Nanobody substitutions at a helical site on a TusA family sulfurtransferase

The site on this TusA family sulfurtransferase from Pseudomonadota mixes two kinds of chemistry. Its helices and an adjoining loop present nonpolar side chains close to lysines and an aspartate, so a binder has to cover the greasy surface while accommodating charges that are costly to take out of water.

Target sequence: MSRRPPSSDDPPAPSGADSPASVEVDQTLDVRSLMCPMPVLKAKVALADLAAGQVLRVLATDPHSVADFEAFCDKTGHELLSSRQNDDVFEFILRRHA

Starting nanobody (VHH): EVQLVESGGGLVQPGGSLRLSCAASGFTSDEYDLIHWVRRAPGKGEELVARLFTYLGFTYYADSVKGRFTISADISKNTAYLQMNSLRVEDTAVYYCAREEYDIEDPSGTEPKMHWGQGTLVTVSS

Structure prediction before any mutation:
Amino acid sequence: MSRRPPSSDDPPAPSGADSPASVEVDQTLDVRSLMCPMPVLKAKVALADLAAGQVLRVLATDPHSVADFEAFCDKTGHELLSSRQNDDVFEFILRRHA
Amino acid sequence: EVQLVESGGGLVQPGGSLRLSCAASGFTSDEYDLIHWVRRAPGKGEELVARLFTYLGFTYYADSVKGRFTISADISKNTAYLQMNSLRVEDTAVYYCAREEYDIEDPSGTEPKMHWGQGTLVTVSS
């Protein structure tokens, strides 16, 4: 059996190297307390100011943002690198498409 | 200049159907707009009936109209619709179309611009 390559889906044993910021964030957008459609619209505006391949971090509290950002990235071609929740805050990591 | 013109209202019997239209002109883009249908019954305040976010296709309906009313839009005609089926006397109201217009090209602080039509009367009566 070939060895499994090291990847993000290996069992988590080490803690330090697996910090959430494995990708460099170029800009953070805070849209906490905003509701649909504002988080997506402000993210679209923010991404337009980034160069292709740059990374936007979005902080939101509207639970619908998970579905919204999935649909947004599917529609626009931007890459949804991460979608995580910590307490009542949702964090999305987006990469601007080429 | 932005204009919204509603049409399709009238007198209809309970159980009947009507289709309201909201034709828009002067918008720079309707792809990112949030479209509302709002109604005001005699002696009452405004009630949000339906809402459509055209960009992602998400809809909202008031509980009182779910399953009976359908909001839609035809972007090529710059027109929004409200299909109203199984009408009831309590649906009698003036129906307003409203649009929140977002300027995607001004990222720094553009508030949405709200536009309202003048309304169209729907009367449901035997």

Every structure here, and every gain, loss or lack of change in binding, is a computational estimate and not a measurement. Residues are numbered sequentially along each chain, without an antibody scheme. Each mutant is made from, and compared with, the parent, meaning the best design so far.

1. Y32Q/F53I replaces two binder aromatics: Y32 in CDR1 rests on target L41 and K44, and F53 in CDR2 on P37 and L41. The variant shows much poorer predicted binding. It cannot be placed reliably on the target. Losing ring surface around L41 is a plausible cause, though the two substitutions cannot be judged separately.

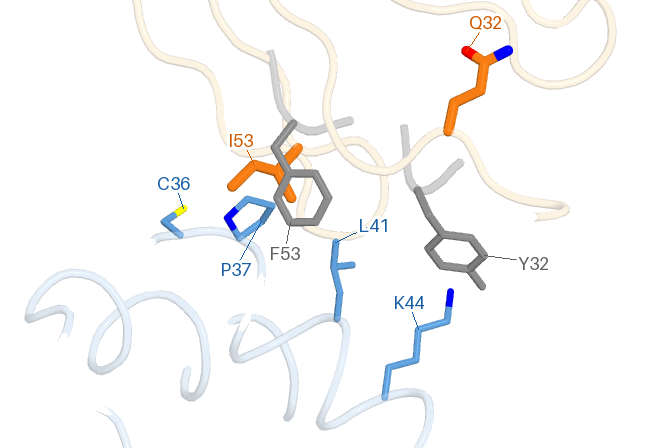
Binder substitutions F53I and Y32Q with target C36, P37, L41 and K44, showing old side chains in gray, new ones in orange and target residues in blue. These views use one predicted model apiece and draw its polar contacts as dashes; only those that persist from model to model count as bonds in the text.

2. L56M/P107Y changes CDR2 residue L56, which sits against target V40, D68, A71 and F72, and CDR3 residue P107, which has no lasting contact. For this variant, the interface is predicted to bind worse. Its binding geometry is uncertain. Flexible methionine may fit less snugly than branched leucine, or removing proline may loosen CDR3.

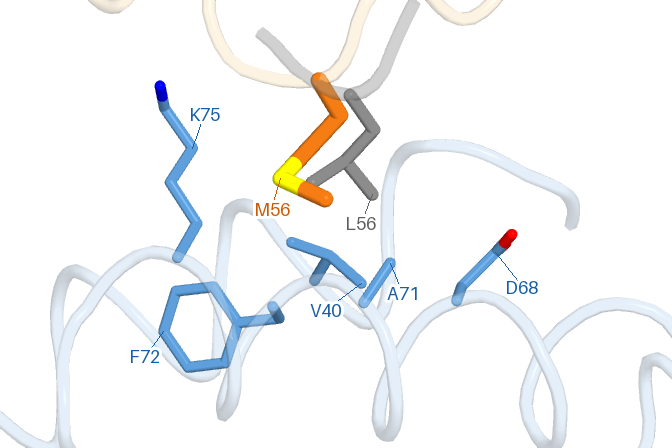
L56M with target V40, D68, A71, F72 and K75.

3. Y32D/I104D puts aspartate in place of two binder residues that touch target L41: Y32, which also reaches K44, and I104 in CDR3. With these substitutions, the binder is expected to bind worse. No dependable structure of the complex emerges. Carboxylates probably make poor partners for leucine, even with a lysine nearby.

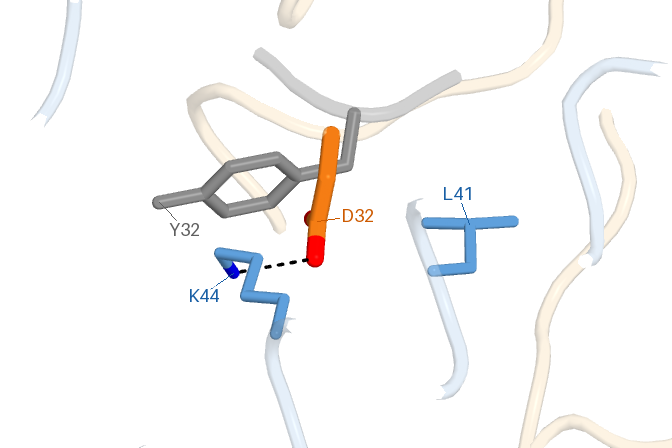
Y32D with target L41 and K44.

4. I104W alone enlarges that CDR3 side chain lying against target L41. The variant shows poorer predicted binding. Where the indole would settle is unclear. Since tryptophan is also hydrophobic, the result suggests that size and shape matter here as well as nonpolar character.

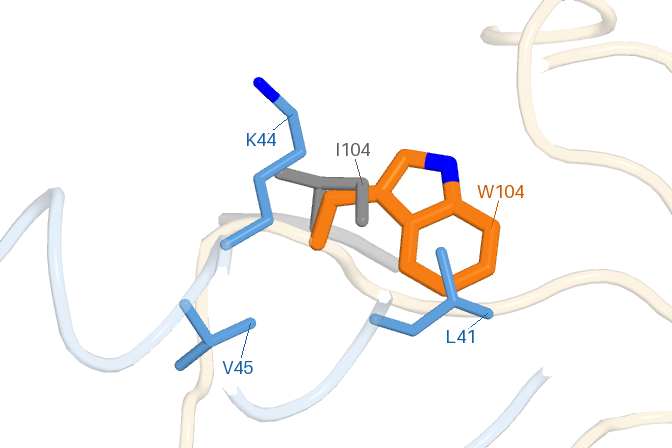
I104W, laid onto the parent's pose, with target L41, K44 and V45.

5. Y55D/Y102T removes two binder tyrosines. Y55 in CDR2 spans target V40, K44, F72 and K75, while Y102 in CDR3 covers P37, M38 and L41. The modelled interface binds far worse. The binder has no well-defined placement, probably because short polar side chains cannot replace broad rings lying against nonpolar groups and lysine stems.

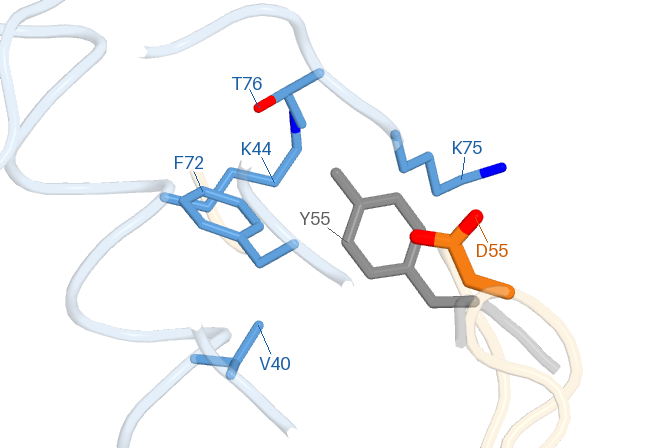
Y55D, laid onto the parent's pose, with target V40, K44, F72, K75 and T76.

6. K113S shortens and neutralizes a CDR3 residue that makes no persistent contact with the target. If it is made, the binder is predicted to bind better. Serine does not engage the target either, so contacts do not explain the gain; an effect on loop shape or overall charge is possible. This mutant becomes the parent.

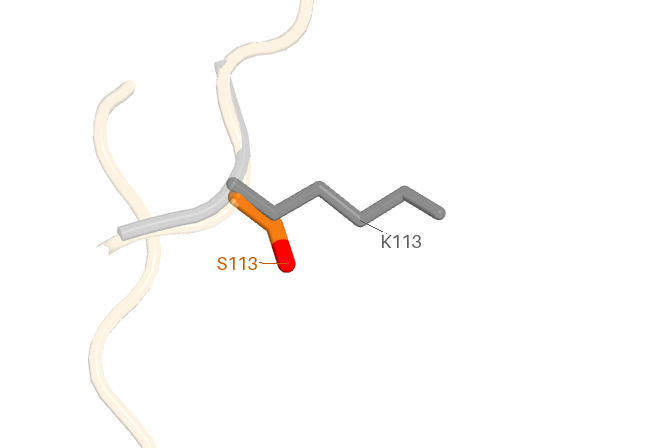
K113S, with the earlier binder laid onto the new pose and no target residue close enough to draw.

7. Y32E/L56H alters binder Y32, which in this parent touches target L41 and K44 and also hydrogen-bonds to the latter, and binder L56, which meets V40, D68, A71 and F72. The variant shows much poorer computed binding. Its contacts cannot be assigned with confidence. Any attraction between glutamate and K44 seems insufficient to offset the lost ring, the more polar residue at 56, or both.

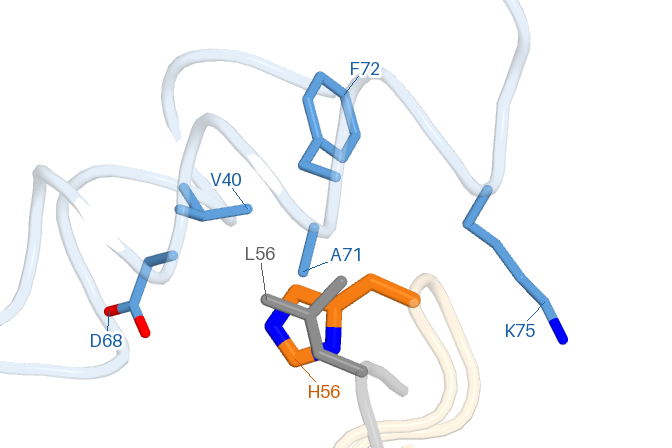
L56H with target V40, D68, A71, F72 and K75.

8. Y102L/G109T changes two CDR3 residues: Y102 over target P37, M38 and L41, and G109, which only grazes M38 and K42. For this variant, the interface is expected to bind far worse. No convincing bound arrangement is found. Leucine may cover less of the patch than tyrosine, and threonine may restrict a backbone shape that glycine allows.

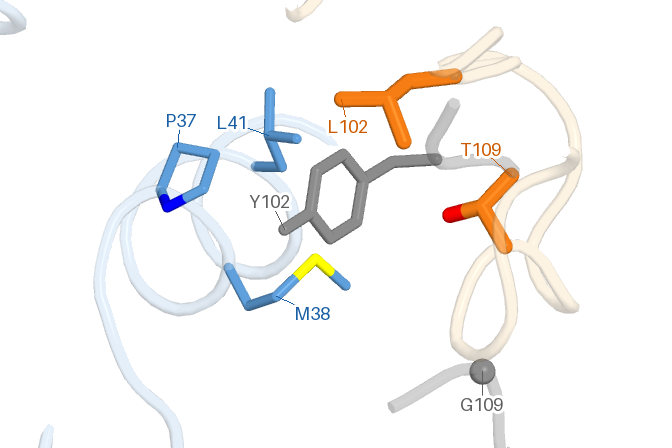
Y102L and G109T with target P37, M38 and L41.

9. E101D trims a methylene from a CDR3 residue with no regular partner on the target. With this substitution, the binder is predicted to bind about equally well. Aspartate likewise finds no partner, and keeping the charge presumably leaves its surroundings little disturbed. The parent retains E101.

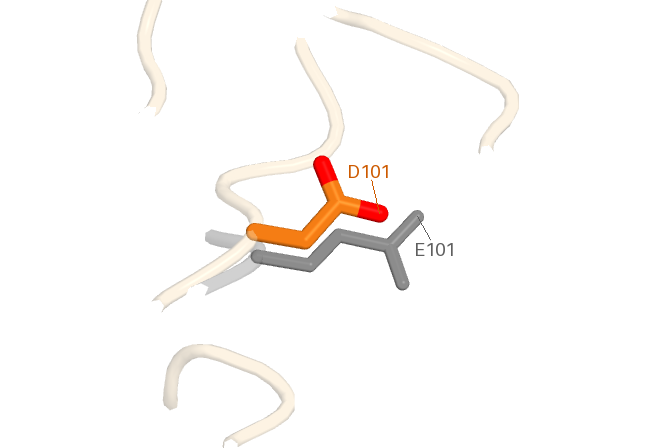
E101D, with no target residue close enough to draw.

10. F58T/T110I changes CDR2 residue F58, which lies across target H64, A67, D68 and A71, and CDR3 residue T110, which brushes M38. The variant shows much better predicted binding. T58 hydrogen-bonds to target D68, while I110 holds no stable contact. Elsewhere, binder L34 and F53 both gain contact with target C36, and F53 also reaches V40. A small hydroxyl side chain may suit the aspartate better than a phenyl ring and let CDR2 settle closer, but neither substitution is tested alone. Both pass into the new parent.

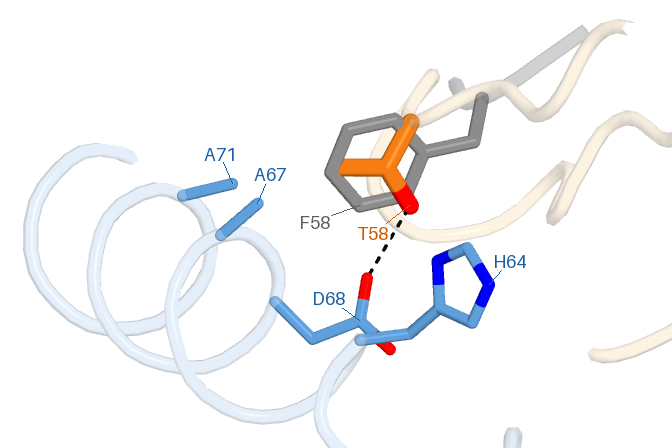
F58T with target H64, A67, D68 and A71.

11. T58M/Y102L replaces the binder's hydrogen-bond partner for target D68 and its ring over P37, M38 and L41. The modelled interface binds far worse. The complex is too uncertain to read contacts from. Methionine cannot donate the side-chain hydrogen bond, although Y102L, shared with mutant 8, could also account for the loss.

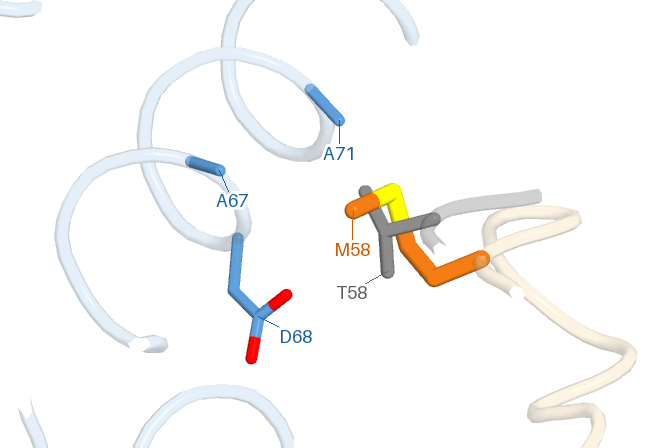
T58M with target A67, D68 and A71.

12. Y102I/G109I places isoleucine at binder Y102, on target P37, M38 and L41, and at binder G109, which now just skims K42. If both are made, the binder is expected to bind worse. I102 keeps P37 and L41 but loses M38, which I109 touches only lightly, and binder Y55 loses target V40. An aliphatic side chain at 102 appears to do only part of the ring's job, though added bulk at 109 may also shift the fit.

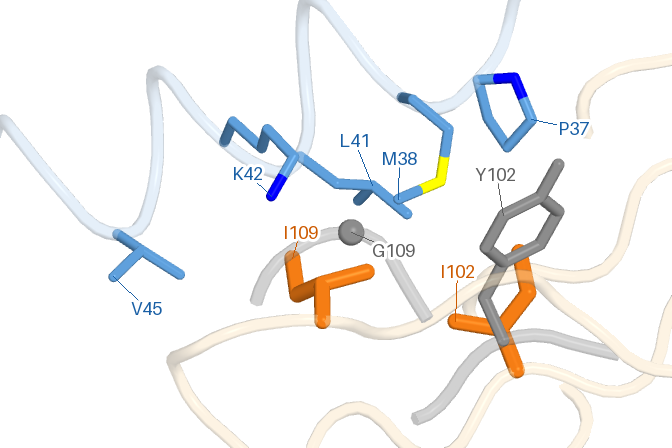
Y102I and G109I, with the earlier binder laid onto the new pose, beside target P37, M38, L41, K42 and V45.

13. L56Y/T58E changes two CDR2 residues at target D68: T58 hydrogen-bonds to it, and L56 nestles against it along with V40, A71 and F72. The variant shows much poorer predicted binding. Its position on the target is unresolved. Glutamate would be expected to repel D68, and tyrosine may be too large for the space leucine fills.

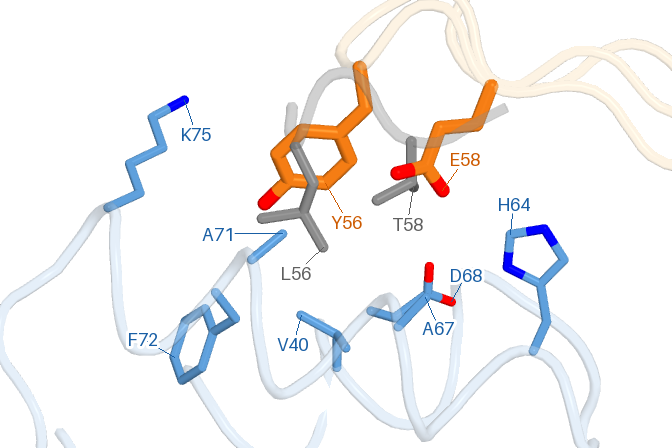
L56Y and T58E with target V40, H64, A67, D68, A71, F72 and K75.

14. D33V/E111T removes acidic side chains from CDR1 and CDR3, neither in sustained contact with the target. For this variant, the interface is predicted to bind better. The new residues also stay out of steady contact, but neighboring binder I110 now rests against target K42. The benefit is probably indirect, through loop conformation or charge, and cannot be assigned to either substitution. Both are carried forward.

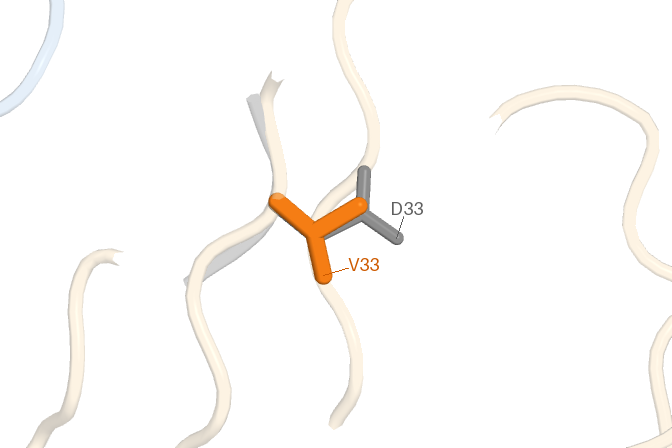
D33V, with no target residue close enough to draw.

15. Y55E/Y102L exchanges binder Y55, against target V40, K44, F72 and K75, and binder Y102, against P37, M38 and L41. With this pair, the binder is expected to bind far worse. No trustworthy binding mode appears. As in mutant 5, an acid near the two lysines does not seem to compensate for losing both rings.

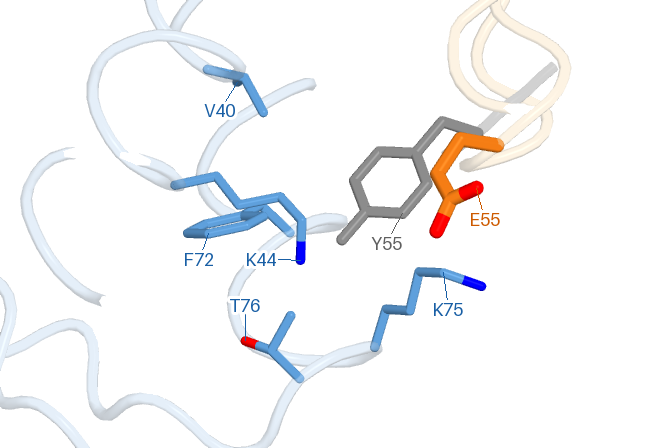
Y55E, laid onto the parent's pose, with target V40, K44, F72, K75 and T76.

16. R51E/Y55M reverses the charge of CDR2 residue R51, which in this parent touches target C36, and replaces the binder ring spanning V40, K44, F72 and K75. The variant shows much poorer computed binding. E51 has no consistent contact, and M55 keeps K44 and F72 but loses V40 and K75. Methionine seems too narrow to stand in for tyrosine, and the charge reversal may add its own cost.

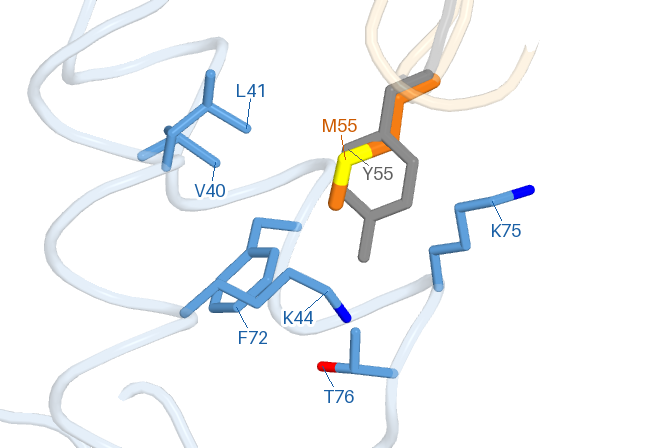
Y55M with target V40, L41, K44, F72, K75 and T76.

The best design overall is mutant 14, which carries D33V/F58T/T110I/E111T/K113S. It is predicted to bind far better than the starting nanobody, and its interface is modelled with confidence.

Final sequence: EVQLVESGGGLVQPGGSLRLSCAASGFTSDEYVLIHWVRRAPGKGEELVARLFTYLGTTYYADSVKGRFTISADISKNTAYLQMNSLRVEDTAVYYCAREEYDIEDPSGITPSMHWGQGTLVTVSS

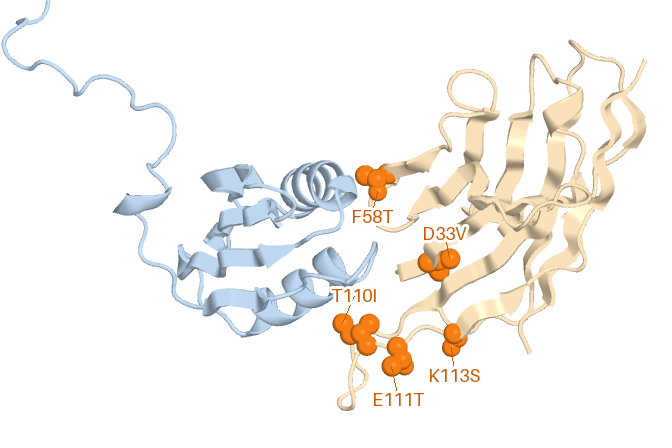
The whole final complex, with the target in pale blue, the binder in pale orange and side chains that differ from the start as orange spheres.

The predictions favor a binder that covers the target's nonpolar stretch from C36 to L41 largely with aromatic rings. Binder F53 and Y102 share P37 and L41, Y32 lies on L41 and K44, and Y55 bridges from V40 and K44 to F72 and K75. Medium-sized aliphatic side chains complete the surface: binder L34 at C36 and P37, L56 between V40 and the helix bearing A71 and F72, and I104 and I110 around L41. Binder R51 adds contact with C36.

At the polar edge, the favored design has a small hydrogen-bond donor, T58, facing target D68, and a backbone hydrogen bond from binder T59 to target H64. It also has uncharged residues at binder positions 33, 111 and 113, outside the direct contacts. The predictions argue against trading the interface rings for smaller or acidic side chains, even near lysines, against replacing L56 or enlarging I104, and against setting an acid opposite D68. Apart from I104W, these cautions rest on paired substitutions, so they are firmer as a pattern than for any single position.